The target is bacterial ribosomal protein bS20, a small helical protein that binds RNA in the small ribosomal subunit. The site is a largely helical surface rich in basic side chains, with aromatic and aliphatic residues among them. The binder is a nanobody.

Target sequence: MANTKSAEKRMRQSERRRMMNRQARSQMRTEIKKFRSLVEEKKFDQARSMLPGVYGIIDRTVKKGVIHQNTAARYKSRLTLHLNQSAS

Starting nanobody: QVQLVESGGGLVQPGGSLRLSCAASGFTFDDDWMGWFRQDPGKEREFVAALNTLSGITAYADSVKGRFTISRDNAKNTLYLQMNNPKPEDTAVYYCARDDLVLDPTDPEDFHYWGQGTQVTVSS

Folding the sequences together gives this model.
């Protein structure tokens, strides 16, 4: 049998990392939701003003190791296209 | 504009079958995750199954593996959930979800667009 105290410590550390990753994703999702709501409400000037901040939180989420750079690039591109296509 | 409309819910007996449909319209990209989630009153939405519209990759909750099948028709406008051998614990409101910015298709927080839900009741 593996050391039960050591196994319990590893499980607690793994749970904490999962919680921190969920919190980082949730923070990014919250800002993305705000942006998408502005686009859906046709508040295009406000949405465009918000976009640099949304890019910033996506980039910080990459730095935290929660998402890959390719995922971040796709997110930025699609959010910008959602705005531009809705505003046109 | 985007829209998801579920249908096909109802009363089903244990051991029977039911097929849920989700009609999707207005989506720009066809490299999206679509999913089925379910919710009991007072609880958070629970993952059931998901499908990526481009790759065809599927994922299932352990509780439904071997019993439920997620699929999409050739027109790529309708998502299905085939529910075989349903159990009383499968009783819930079933929601269709879709989004093109999904990290984890098992996490309801990753989906922005949702249908209104369809009730499935499995008699005990």

All structures and outcomes here are predictions, with no laboratory measurement behind them. Residues are numbered sequentially along each chain, not by an antibody scheme.

The starting nanobody relies mainly on CDR3. Its D99 and D100 form salt bridges with target R36, and its E109 with K33. Binder L101 and L103 lie against a patch around target Y75, while H112 reaches R36 and E40. From CDR1, F29 rests on target R78, L81 and H82, and D31 pairs with R78.

## Trial 1: F111Y

F111Y leaves predicted binding essentially unchanged. Neither ring at this CDR3 position makes lasting contact with the target, so the added hydroxyl finds no partner there. The starting design remains the running best.

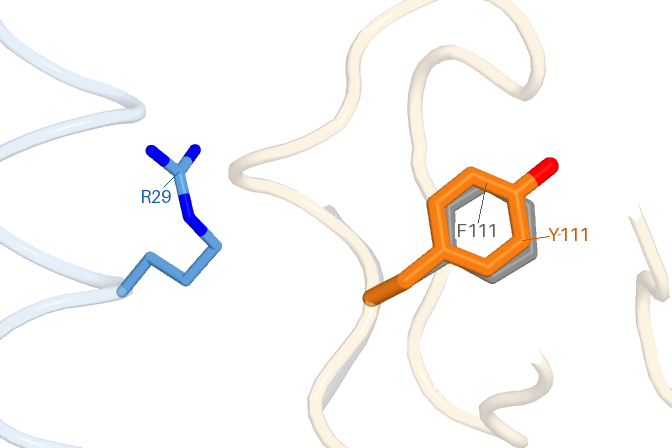
F111Y near target R29, with the old side chain in gray, the new one in orange and target residues in blue. Only one of the repeated predictions is pictured each time, with dashes for its possible hydrogen bonds; only those that persist from model to model count as bonds in the text.

## Trial 2: F111N

F111N is predicted to impair binding. The variant has no reliable pose, although F111 has no stable target contact to lose. Since tyrosine is tolerated, an aromatic ring here may support the shape of CDR3 in a way that small, polar asparagine cannot.

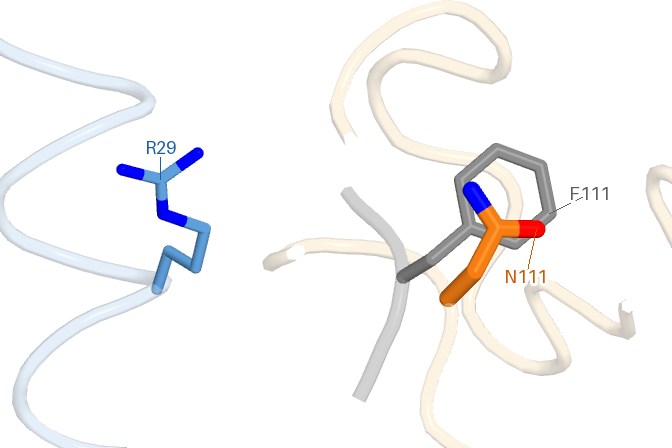
F111N near target R29.

## Trial 3: D32H/V102Y

D32H/V102Y underperforms badly in silico. In the running best, D32 in CDR1 only grazes target R78, and V102 in CDR3 only grazes Y75. The variant cannot be placed with confidence. Lost charge or added bulk could be responsible, but this pair does not separate them.

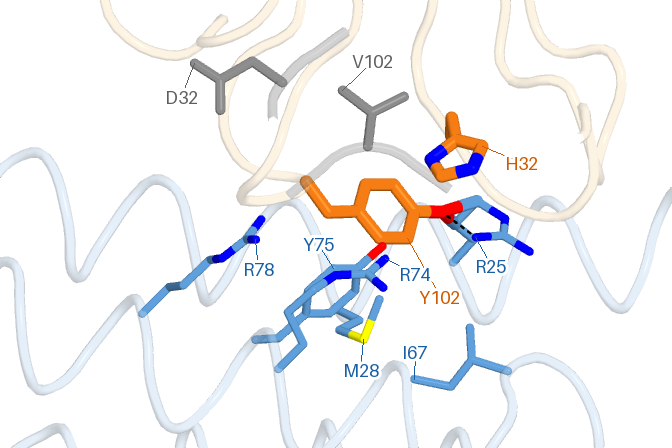
D32H/V102Y with target R25, M28, I67, R74, Y75 and R78.

## Trial 4: D99H/D107I

D99H/D107I is a much poorer predicted binder. Binder D99 forms a salt bridge with target R36, while D107 lies at the fringe, near R25. Removing these CDR3 carboxylates leaves no dependable pose, plausibly because the loop no longer complements the basic surface as well.

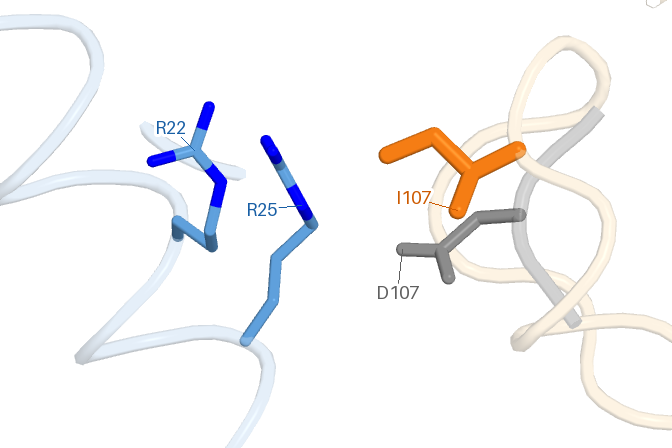
D107I near target R22 and R25.

## Trial 5: H112F

H112F is predicted to improve binding. The histidine lies against target R36 and hydrogen-bonds to E40. Phenylalanine gives up that bond but packs against K33 as well as R36 and E40, and binder E109 gains a backbone hydrogen bond to K33.

Lysine and arginine carry their charges on long hydrocarbon stems, which probably suit a nonpolar ring. H112F is carried forward as the running best.

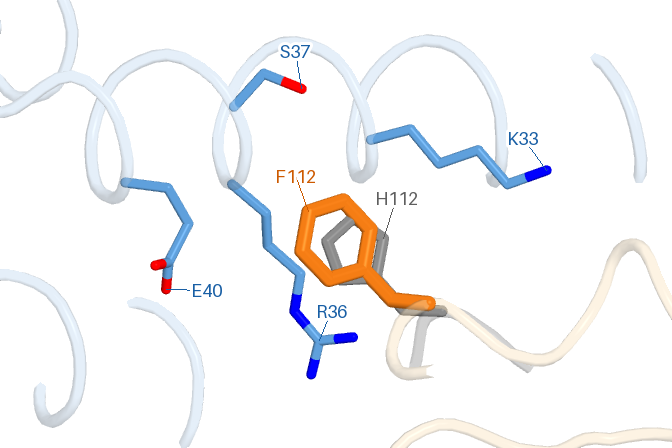
H112F with target K33, R36, S37 and E40.

## Trial 6: D31S/D100H

With D31S/D100H, predicted binding stays about level. Binder D31 by now only brushes target R78, and serine makes no lasting contact. Histidine at 100 loses the aspartate's salt bridges to R36 and R78 but retains the packing and backbone hydrogen bond with R78.

Binder Y113 also gains a hydrogen bond to target E40, which may compensate. Some acidic residues thus appear replaceable, though the pair is not kept.

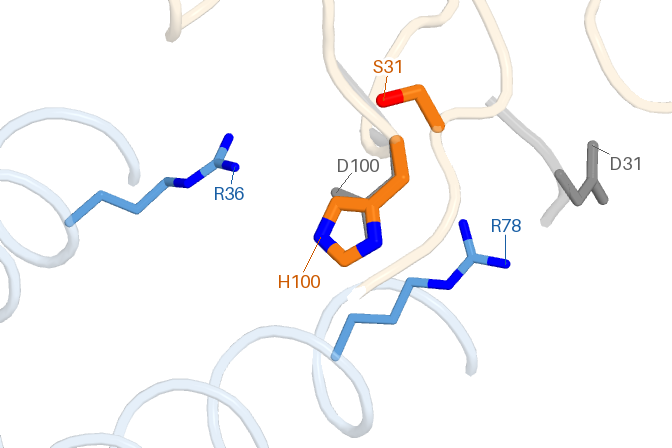
D31S/D100H with target R36 and R78.

## Trial 7: L103G/F112S

L103G/F112S underperforms the running best in silico. Binder L103 packs against target R25, I67 and Y75, and F112 against K33, R36 and E40, whereas their small replacements hardly reach the surface.

The pose shifts: binder D31 and D32 gain salt bridges to target R74 and R78, respectively, but D99 loses its bridge to R36, and D100 and L101 stop packing on R78. The new charge pairs apparently do not make up for these losses.

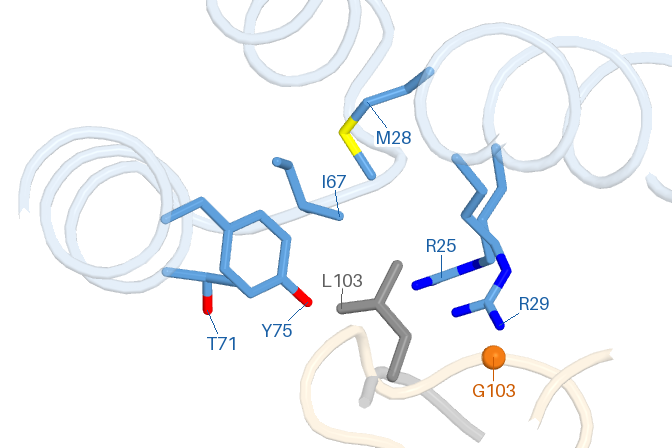
L103G with target R25, M28, R29, I67, T71 and Y75.

## Trial 8: V102L/Y113S

V102L/Y113S is predicted to impair binding severely, and no convincing pose emerges. Binder V102 sits lightly against target Y75, and Y113 against R36, E40 and H82. Such faint contacts do not explain the result. Either substitution might disturb the conformation of CDR3.

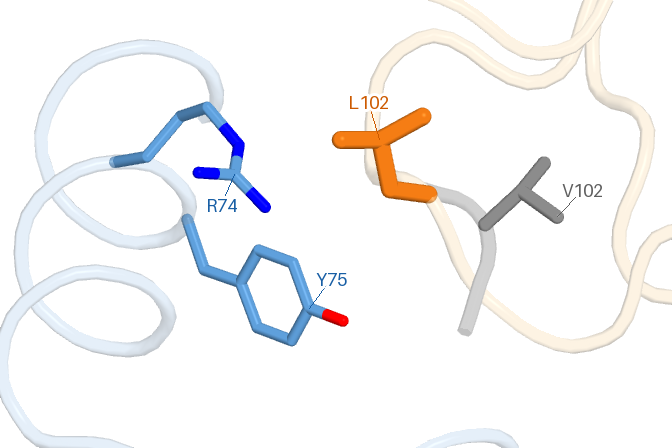
V102L near target R74 and Y75.

## Trial 9: F112I

F112I makes a far poorer predicted binder. The phenyl ring spans target K33, R36 and E40, while the isoleucine variant has no reliable placement. Hydrophobicity alone therefore seems insufficient. Both histidine and phenylalanine support a pose, suggesting that a flat ring fits better than a branched chain.

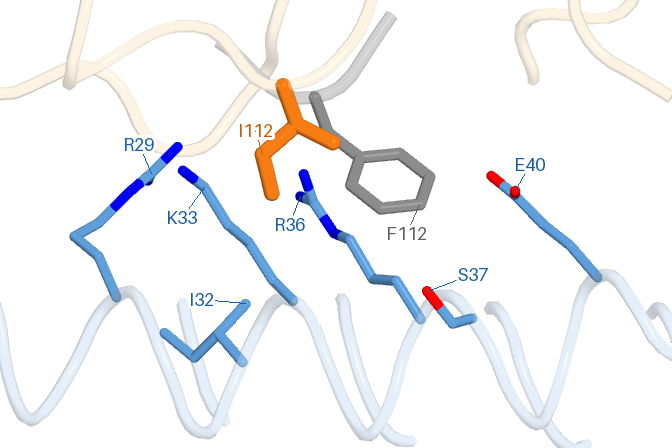
F112I with target R29, I32, K33, R36, S37 and E40.

## Trial 10: L101R/D107E

L101R/D107E is predicted to impair binding. Binder L101 packs among target R36, Y75, R78 and L79, with a backbone hydrogen bond to Y75. The variant adopts a different pose, in which R101 lies along target G65 to H68 and hydrogen-bonds to the G65 backbone. Binder residue 107 trades a salt bridge to R29 for one to R78.

A positive charge is probably unwelcome in leucine's arginine-flanked site, although the longer acid at 107 may contribute too.

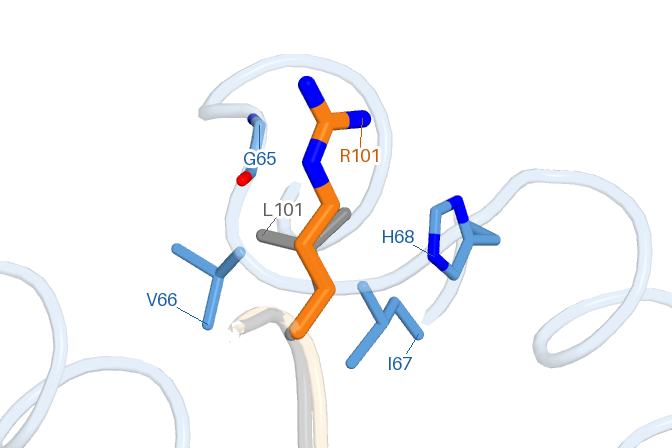
L101R with target G65, V66, I67 and H68, the old binder laid onto the new pose.

## Trial 11: E109Y

E109Y underperforms in silico. The glutamate forms a salt bridge and a backbone hydrogen bond with target K33. Tyrosine instead packs against R29 and makes a backbone hydrogen bond there. This single substitution suggests that the charge pair with K33 is worth more than the new ring contact.

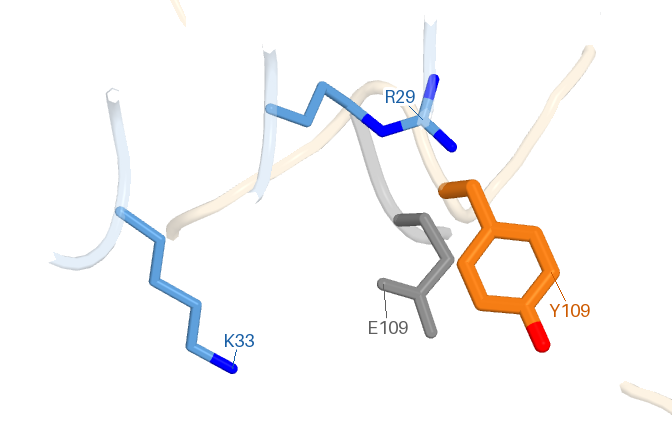
E109Y with target R29 and K33.

## Trial 12: V102Y

V102Y on its own is a much poorer predicted binder, with no trustworthy pose. Valine only skims target Y75, so lost contact is an unlikely cause. Every variant that enlarges this residue has fared badly, hinting at limited room or a role in shaping the loop. V102Y could by itself account for trial 3, leaving the effect of D32H unknown.

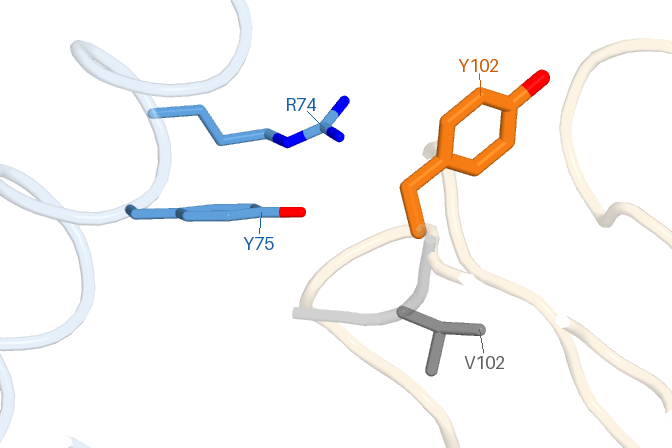
V102Y near target R74 and Y75.

## Trial 13: T106D/F112H

T106D/F112H is predicted to impair binding. Neither residue at binder position 106 holds a contact with the target. Histidine at 112 recovers its hydrogen bond to target E40 but loses packing on K33, and binder E109 loses its backbone bond to that lysine.

A new salt bridge from binder D104 to target R25 does not rescue the design. The result mirrors trial 5, which points to the return of histidine as the likely cause.

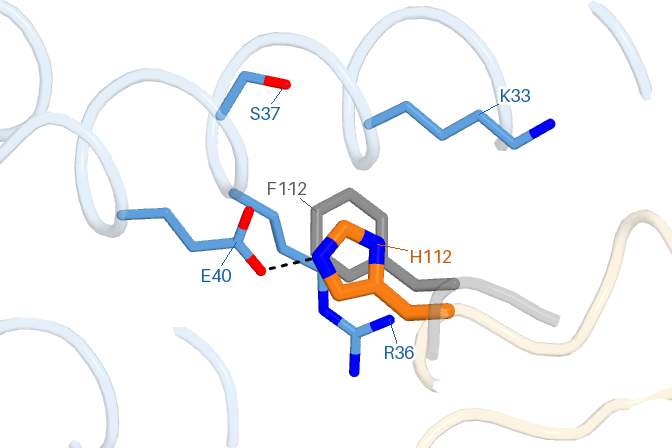
F112H with target K33, R36, S37 and E40.

## Trial 14: D99Y/F112L

D99Y/F112L underperforms by a wide margin in silico. It removes the binder's D99 salt bridge to target R36 and the ring that lies on that same arginine. No credible pose remains. This agrees with trials 4 and 9, but the cost cannot be divided between the substitutions.

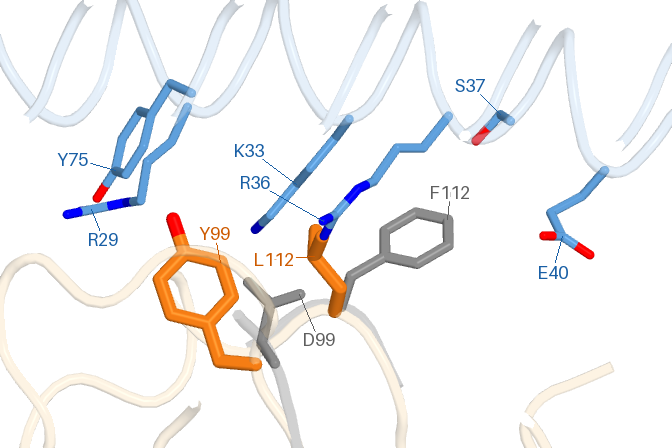
D99Y/F112L laid onto the earlier design's pose, with target R29, K33, R36, S37, E40 and Y75.

## Trial 15: D30S/L101V

D30S/L101V is predicted to improve binding greatly. Position 30 in CDR1 makes no lasting target contact before or after. At 101, valine keeps leucine's packing on target Y75 and L79, gives up R36 and R78, and makes its backbone hydrogen bond to R29 instead of Y75.

Binder V102 now supplies the backbone bond to Y75, F112 trades packing on E40 for S37, and Y113 settles against R36. The shorter valine may let CDR3 seat better, but an indirect effect of D30S cannot be excluded. Both substitutions join H112F in the running best.

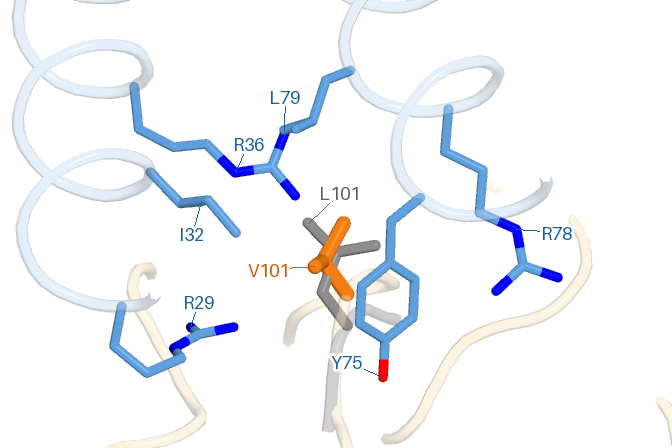
L101V with target R29, I32, R36, Y75, R78 and L79.

## Trial 16: D99M/Y113L

D99M/Y113L is a far poorer predicted binder and cannot be confidently placed. Methionine cannot reproduce the D99 salt bridge to target R36. Binder Y113 now packs against R36 and E40 and hydrogen-bonds to E40 and H82, and leucine has no side-chain group for such bonds. Either loss could be decisive.

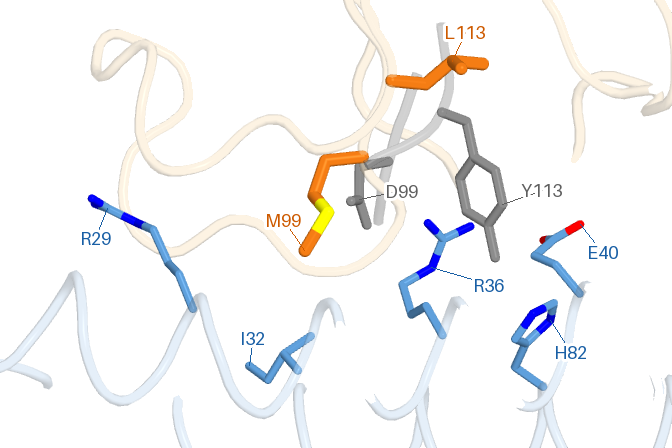
D99M/Y113L with target R29, I32, R36, E40 and H82.

## What the target wants

The best design overall carries D30S/L101V/H112F. It is a far better predicted binder than the start, with moderate confidence in its modelled interface.

Final nanobody: QVQLVESGGGLVQPGGSLRLSCAASGFTFSDDWMGWFRQDPGKEREFVAALNTLSGITAYADSVKGRFTISRDNAKNTLYLQMNNPKPEDTAVYYCARDDVVLDPTDPEDFFYWGQGTQVTVSS

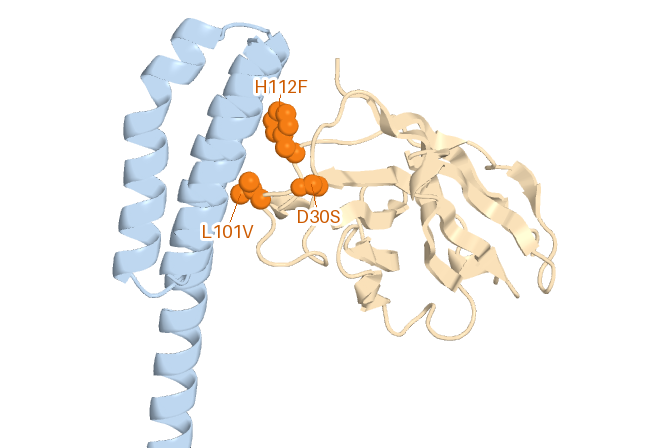
The final complex, with the target in pale blue, the binder in pale orange and side chains that differ from the start as orange spheres.

The predictions favor a CDR3 that combines well-placed acids with closely fitted nonpolar side chains. Binder E109 pairs with target K33, D99 and D100 with R36, and D107 and D110 with R25. Support is clearest for E109. Every variant lacking D99 fares badly, though each has another substitution, while D31 and D100 can be replaced together with little effect.

Around target Y75, I67 and L79, the favored binder residues are aliphatic: V101 (introduced with S30), a compact V102, and L103, all making backbone hydrogen bonds. Target K33, R36 and S37 are best met by phenylalanine at 112, with Y113 beside it reaching E40 and H82. Binder position 111 appears to need an aromatic ring despite lying off the interface.

The predictions argue against extra bulk at 102, a non-aromatic residue at 111 or 112, and loss of the acid at 109. On the weaker evidence of paired substitutions, they also discourage replacing D99 or Y113, stripping the side chain from 103, and placing a positive charge at 101.